Client: What is the target, and where does the binder sit?

Consultant: It is an FCP1 homology domain-containing protein from unclassified Bacillota, possibly just one domain of it. The site is mostly helical, mixing hydrophobic side chains with lysines and an arginine, and it includes a loop.

Client: The target sequence is: MINNIIFLDIDGVLNSDKYFSSIEDKEDTYTDPVAKLLLDIDMTKVKLLLKVVRISHAKIVISSTWRRMKLYPSIKEALINIGLPIVGETPFLEGQRGEEIRAYLADNQVDNFCIIDDEVFKDYQELEDNLIKTNFYQDGLTKEHANEVVKRLSK

My starting design, a 79-residue minibinder, is: DDDDDDDDKEAVKEADKELDEEMKQMRKKLKKLAKSPGPDSHKELLKYFKGQSKHIEANLDVMDKYDDDVDLDLDDDDN

Predicted structure:
Amino acid sequence: MINNIIFLDIDGVLNSDKYFSSIEDKEDTYTDPVAKLLLDIDMTKVKLLLKVVRISHAKIVISSTWRRMKLYPSIKEALINIGLPIVGETPFLEGQRGEEIRAYLADNQVDNFCIIDDEVFKDYQELEDNLIKTNFYQDGLTKEHANEVVKRLSK
Amino acid sequence: DDDDDDDDKEAVKEADKELDEEMKQMRKKLKKLAKSPGPDSHKELLKYFKGQSKHIEANLDVMDKYDDDVDLDLDDDDN
């Protein structure tokens, strides 16, 4: 009965500047807003995350600003349908990412966790020990990051 | 006995390759639906993703079966 949680950012993790450069396609003819948003997600990163959550028996809690978007419920449903075990979202506390994560931890049973984020927020403080920092201006989530998540969640 | 590990590694490698192809096909479907102005495109998208989940799950099961304690085989390092 181990409750392993990944607090997941999206921008700079499931996408990157390299990804956006690779797709080159900036067509204004896209009319389905959910599909358009999902095209901002790099499916190779979704594959990495699918492998991580299975190996680590982990669940995902969304900490991303994406959780505030009107279309977020549709995005969440699509990601769950692919197979990602999204079980919740951090509460909104004015974008104070560390406090939002602490609030989730205070109200939920979490035995182990890591944070995947491309930013080091000022209010992380001790949470930096749980941070696996990606880089939006490089590759976002990498195989090396994924291996580190597995190590962190296996203790 | 050591050669059995090579067959397991090939099964994992093939499942990994099939997952890559599935992700590529999902992106192609997203592009098609993003361009199609229709009232059912959102519903078709969610249905398509749900339909693909069985194939994704099957390939992940292969990887779990043969890769249960190896962090370094998590990633696709044979480019």

How do they meet?

Consultant: All structures and binding outcomes here are predictions from a modeled interface, not measurements. Binder helix 1 lies along target Ala35, Leu38, Leu39, Met43 and Lys47. Helix 2 covers target Ala78, Asn81 and Ile82 and continues to Arg54, while helix 3 reaches target Asn147.

Client: What happens with Leu30Gln, Lys35Asp, Leu60Ala and Leu74Gln together?

Consultant: They are predicted to destabilize the complex severely, so the starting design stays. Binder Leu30 originally rests against target Ala35, Leu38 and Leu39, Lys35 against target Tyr30, Leu60 against target Leu50, Lys51 and Arg54, and Leu74 against target Lys51, Ala146 and Asn147. The variant cannot be placed reliably. Lost hydrophobic surface is a plausible cause, but no single mutation can be blamed.

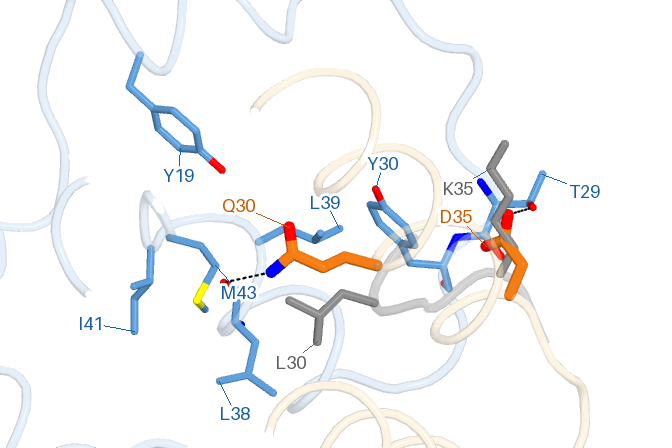
Leu30Gln and Lys35Asp near target Tyr30, Leu38 and Leu39, with old side chains gray, new ones orange and target residues blue. Only one of the repeated predictions is pictured each time, with dashes for its possible hydrogen bonds; a bond that most other predictions lack is treated as absent in the text.

Client: And Leu74Asp alone?

Consultant: It is level with the start by the score and is not kept. The aspartate in binder helix 3 gives up the leucine's contacts and finds no lasting replacement, suggesting that they contribute little.

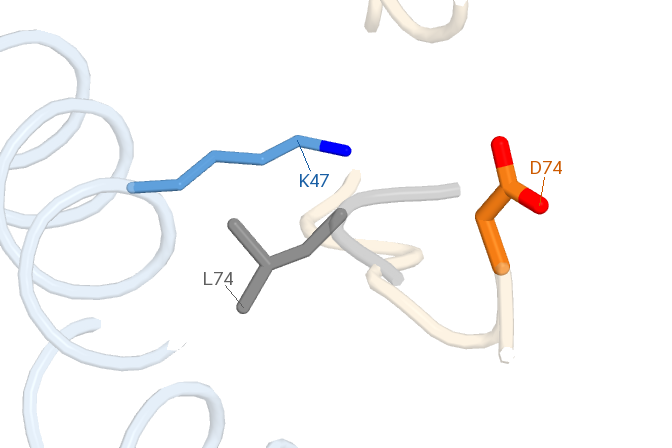
Leu74Asp near target Lys47, with the old binder overlaid on the new pose.

Client: What about Ser36Gln, in the binder loop after helix 1?

Consultant: The predicted effect is neutral, so serine stays. Where serine only grazes target Thr31, glutamine forms a backbone hydrogen bond with it, which brings no evident benefit.

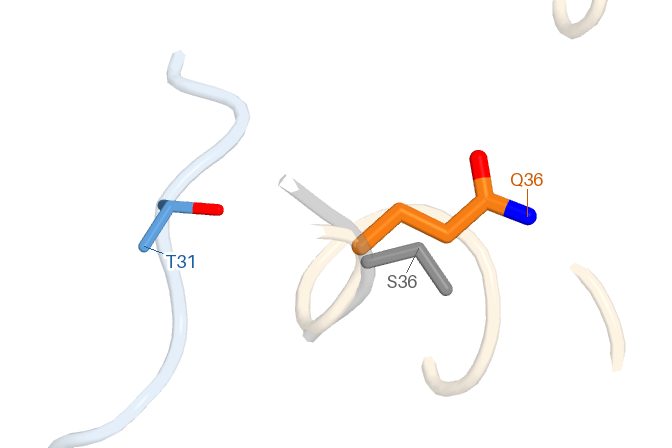
Ser36Gln beside target Thr31.

Client: How does Asp73Met fare?

Consultant: It is a predicted gain and becomes the current lead. In binder helix 3, the aspartate hardly reaches target Lys51. Methionine makes a backbone hydrogen bond with that lysine and lies against target Ile55, while binder Asp76 gains a salt bridge to target Lys47. A flexible, nonpolar side chain probably covers the isoleucine better than a short, charged one can.

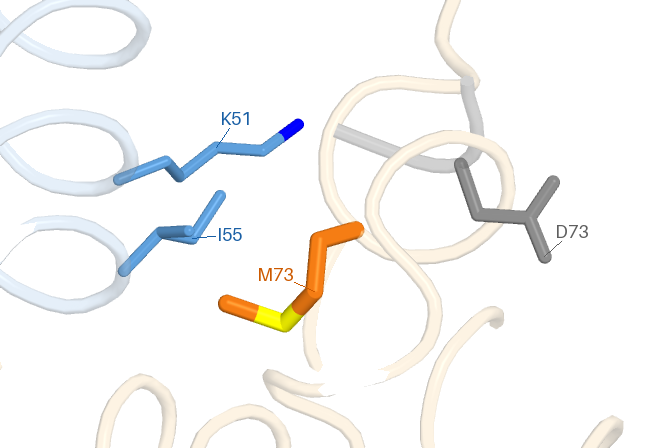
Asp73Met with target Lys51 and Ile55.

Client: Next, Leu33Ala, late in helix 1?

Consultant: This outperforms the current lead in silico and is carried forward. Leucine only brushes target Asp32, and alanine brushes Asp32 and Ala35, so direct contact explains little. Nearby, binder Ala34 and Ser36 gain backbone hydrogen bonds with target Asp32 and Thr31 respectively, although binder Pro37 and Leu45 lose some packing. A smaller side chain may let the helix end settle against the target loop.

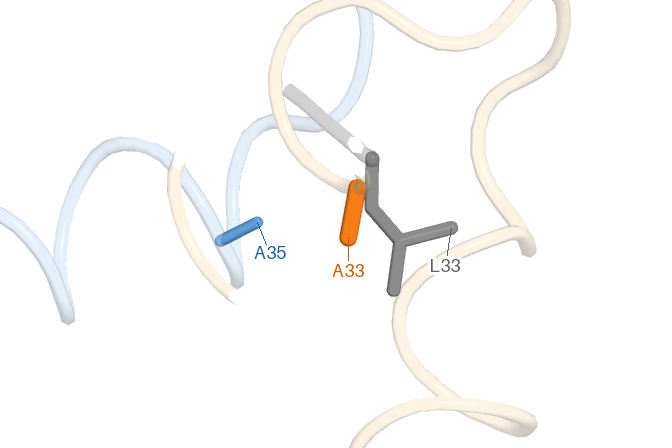
Leu33Ala beside target Ala35.

Client: What does Asp75Tyr do?

Consultant: It makes no appreciable predicted difference, and the current lead stands. In the binder's tail, aspartate skims target Lys143, whereas tyrosine leans on target Asn147 and hydrogen-bonds to it. These peripheral contacts apparently add little.

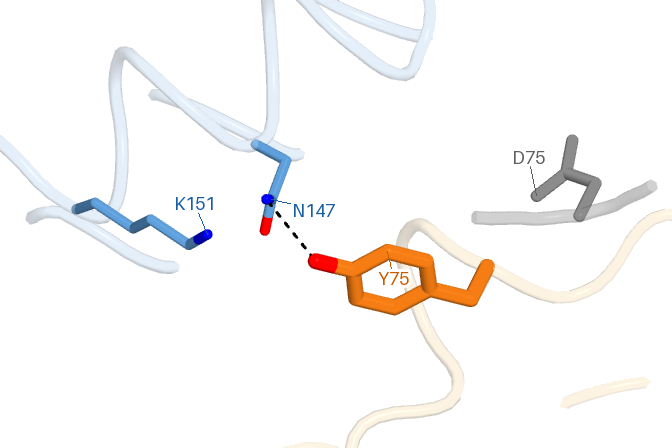
Asp75Tyr near target Asn147 and Lys151, with the old binder overlaid on the new pose.

Client: And Phe49Val, in helix 2?

Consultant: That is computed to be unfavorable, so phenylalanine remains. Its ring spans target Ala78, Asn81 and Ile82, but valine no longer reaches Ala78. Binder Leu46 also loses its contact with target Glu77 and its backbone hydrogen bond with Asn81. Valine is hydrophobic, but probably too small to fill this spot.

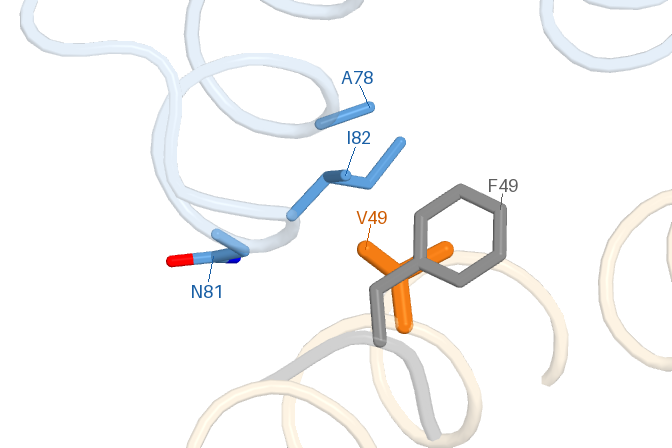
Phe49Val with target Ala78, Asn81 and Ile82.

Client: How about Leu74Val?

Consultant: It ties with the current lead in silico and is set aside. Leucine's contact with target Asn147 gives way to a backbone hydrogen bond with target Lys143. Like the aspartate, valine suggests a tolerant position.

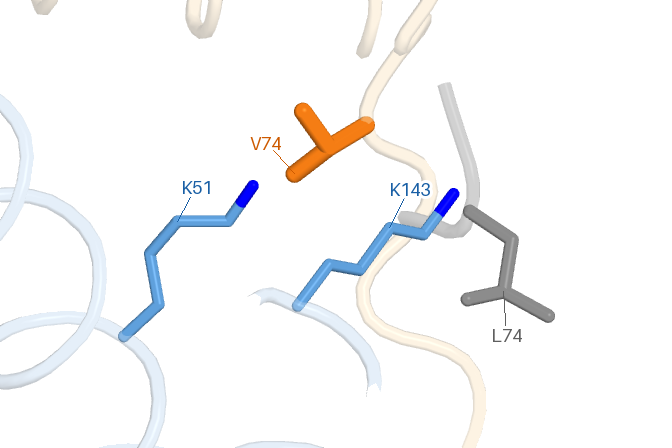
Leu74Val near target Lys51 and Lys143, with the old binder overlaid on the new pose.

Client: What about Leu72Met?

Consultant: The computed outcome is essentially unchanged, and leucine is retained. Neither side chain engages the target consistently from this part of binder helix 3, so swapping nonpolar residues probably matters little.

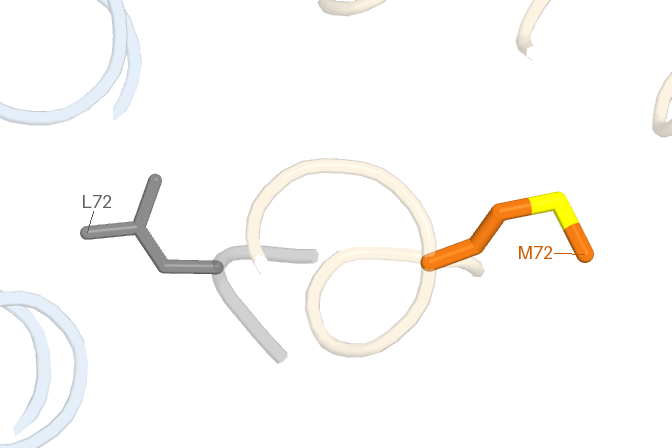
Leu72Met, with the old binder overlaid on the new pose and no target residue close enough to draw.

Client: Suppose Arg27Leu, Ser36Asn, Pro37Met and Leu72Tyr come together?

Consultant: The variant underperforms in silico and is dropped. In binder helix 1, Arg27 hydrogen-bonds to target Tyr19, while leucine merely skims Tyr19 and Leu39. Asn36 loses the serine's backbone hydrogen bond with target Thr31. Met37, like proline, only grazes Thr31, and Tyr72, like leucine, finds no regular partner. The lost hydrogen bonds may matter, but the mutations' effects cannot be separated.

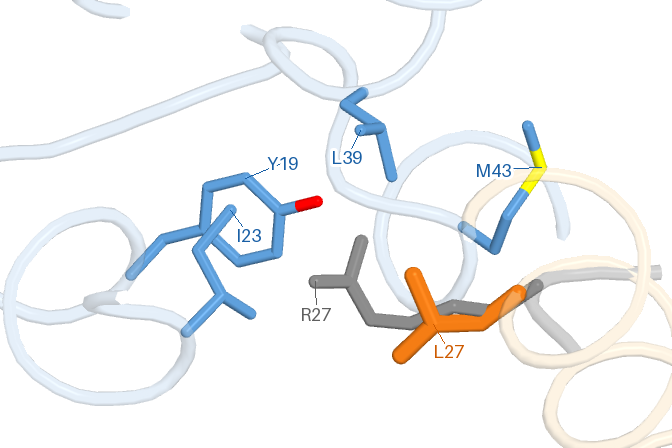
Arg27Leu with target Tyr19, Ile23, Leu39 and Met43.

Client: What comes of Phe49Asp?

Consultant: A large predicted loss, so the current lead holds. Aspartate sustains none of the ring's contacts with target Ala78, Asn81 and Ile82, and binder Leu30, Ser41 and Leu46 lose contacts too. Valine at least preserves some hydrophobic cover, whereas a small, charged group is likely costly to bury here.

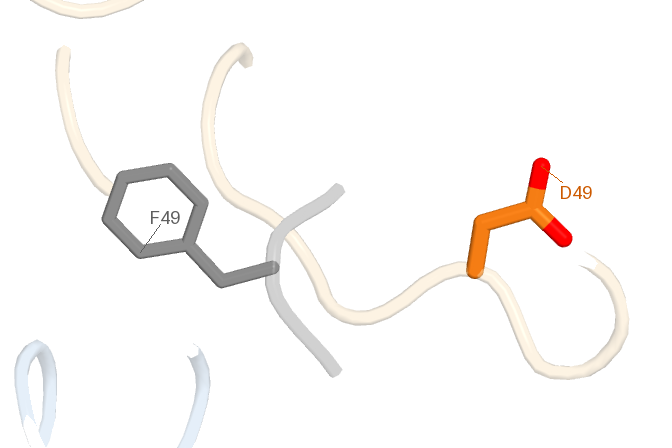
Phe49Asp, with the old binder overlaid on the new pose and no target residue close enough to draw.

Client: And Ala33Ser?

Consultant: Serine is inferior by the score, so alanine stays. Both make only glancing contact with target Asp32 and Ala35. However, binder Ser36 loses its backbone hydrogen bond with target Thr31, and binder Ser41 and His42 lose theirs with target Asp32. Alanine may beat both leucine and serine because it is small yet also favors a helix.

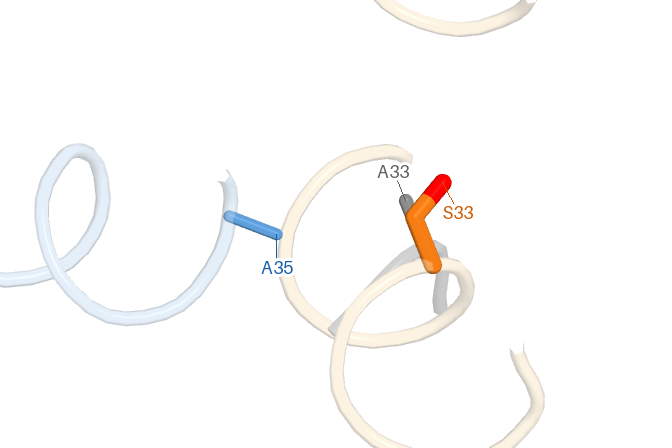
Ala33Ser beside target Ala35.

Client: What about combining Leu19Glu, Arg27Gly, Gly38Asn and Phe49Trp?

Consultant: The set is computed to be strongly unfavorable and is not adopted. In the current lead, binder Leu19 lies along target Lys47, Arg27 bonds to target Tyr19, Gly38 brushes the target loop, and Phe49 covers the target's Ile82 patch. The variant has no dependable binding arrangement. Glycine could weaken helix 1, or tryptophan could crowd the patch, but neither is tested alone.

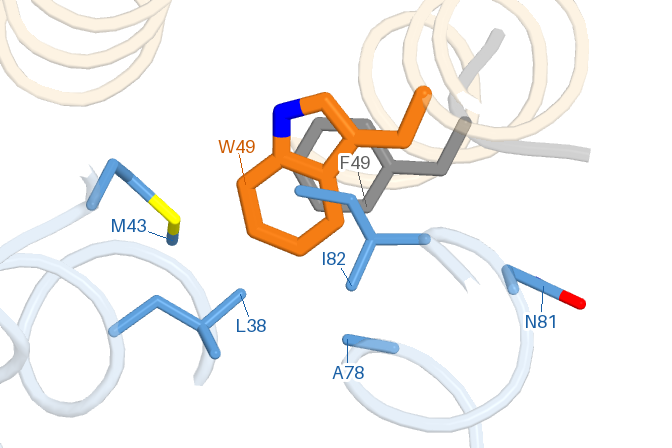
Phe49Trp with target Leu38, Met43, Ala78, Asn81 and Ile82.

Client: How does Asp75Leu compare?

Consultant: It comes out about even in the predictions, and aspartate is kept. A faint contact with target Lys143 becomes a faint one with target Lys51. Acidic, aromatic and aliphatic residues all seem acceptable at this tail position.

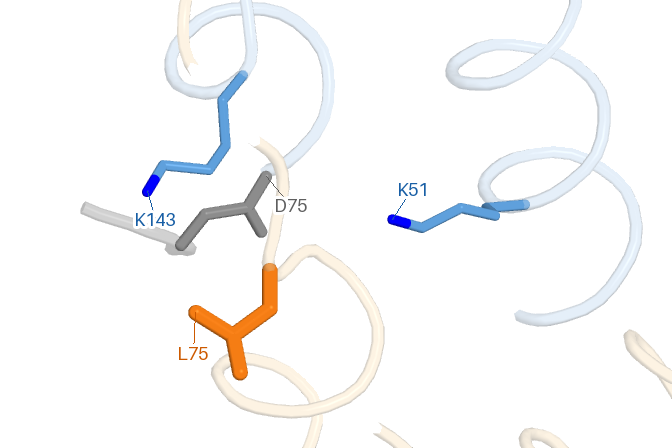
Asp75Leu near target Lys51 and Lys143.

Client: And Arg27Leu with Ile56Val, Asp61Asn and Asp64Glu?

Consultant: This combination is predicted to stabilize the complex and becomes the current lead. Binder Leu27 trades the arginine's hydrogen bond with target Tyr19 for contact with target Met43. In helix 2, Val56 settles against target Leu50, which isoleucine only grazes, and Asn61 replaces a salt bridge to target Arg54 with a hydrogen bond. Glu64 keeps the aspartate's contact with Arg54, forms a salt bridge there and hydrogen-bonds to target His57, plausibly through its longer reach. Binder Met23 also gains contact with target Val46 and Leu50. Credit belongs to the group, particularly since Arg27Leu also appears in a losing variant.

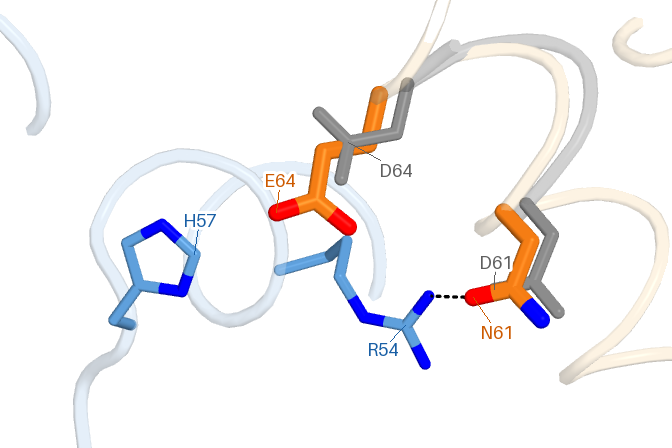
Asp64Glu and Asp61Asn with target Arg54 and His57.

Client: What does Asp71Asn do?

Consultant: Its computed effect is negligible, so it is not taken up. Aspartate in binder helix 3 just reaches target Asn147, and asparagine has no persistent partner. Binder Val70 loses contact with target Val150, and Met73 loses its backbone hydrogen bond with target Lys51, apparently at little cost.

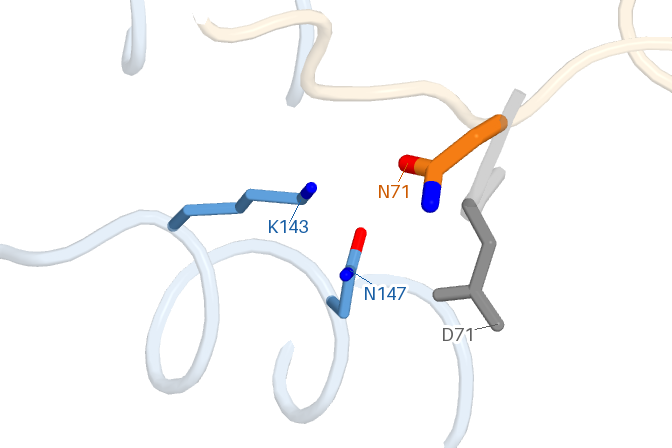
Asp71Asn near target Lys143 and Asn147.

Client: Which design is best overall?

Consultant: The one carrying Arg27Leu, Leu33Ala, Ile56Val, Asp61Asn, Asp64Glu and Asp73Met. It is far superior to the start by the score, and its interface is confidently predicted.

Its sequence is: DDDDDDDDKEAVKEADKELDEEMKQMLKKLKKAAKSPGPDSHKELLKYFKGQSKHVEANLNVMEKYDDDVDLMLDDDDN

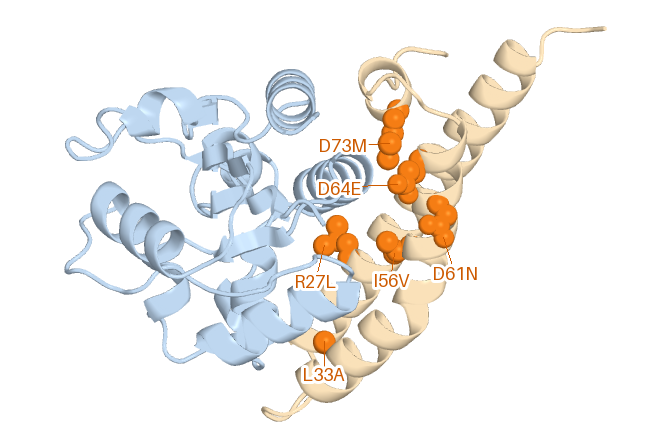
The whole final complex, with the target pale blue, the binder pale orange and side chains that differ from the start as orange spheres.

Client: So what does this target want from a binder?

Consultant: The predictions favor a hydrophobic core with polar partners around it. The clearest preferences are phenylalanine at binder position 49, over target Ala78, Asn81 and Ile82; alanine at 33, beside the target loop; and methionine at 73, against target Ile55.

Binder Met23, Leu27, Leu30, Val56 and Leu60 supply nonpolar cover from target Ala35 through Met43 to Leu50. Around them, binder Asp16 and Asp20 pair with target Lys47, while Glu57, Asn61 and Glu64 meet target Arg54. These roles rest on modeled contacts and grouped mutations, so they are less certain.

The predictions argue against a small or charged residue at binder position 49, leucine or serine at 33, and stripping several interface leucines at once. Binder positions 71, 72, 74 and 75 tolerate the single mutations tried, and extra contacts there bring no predicted gain.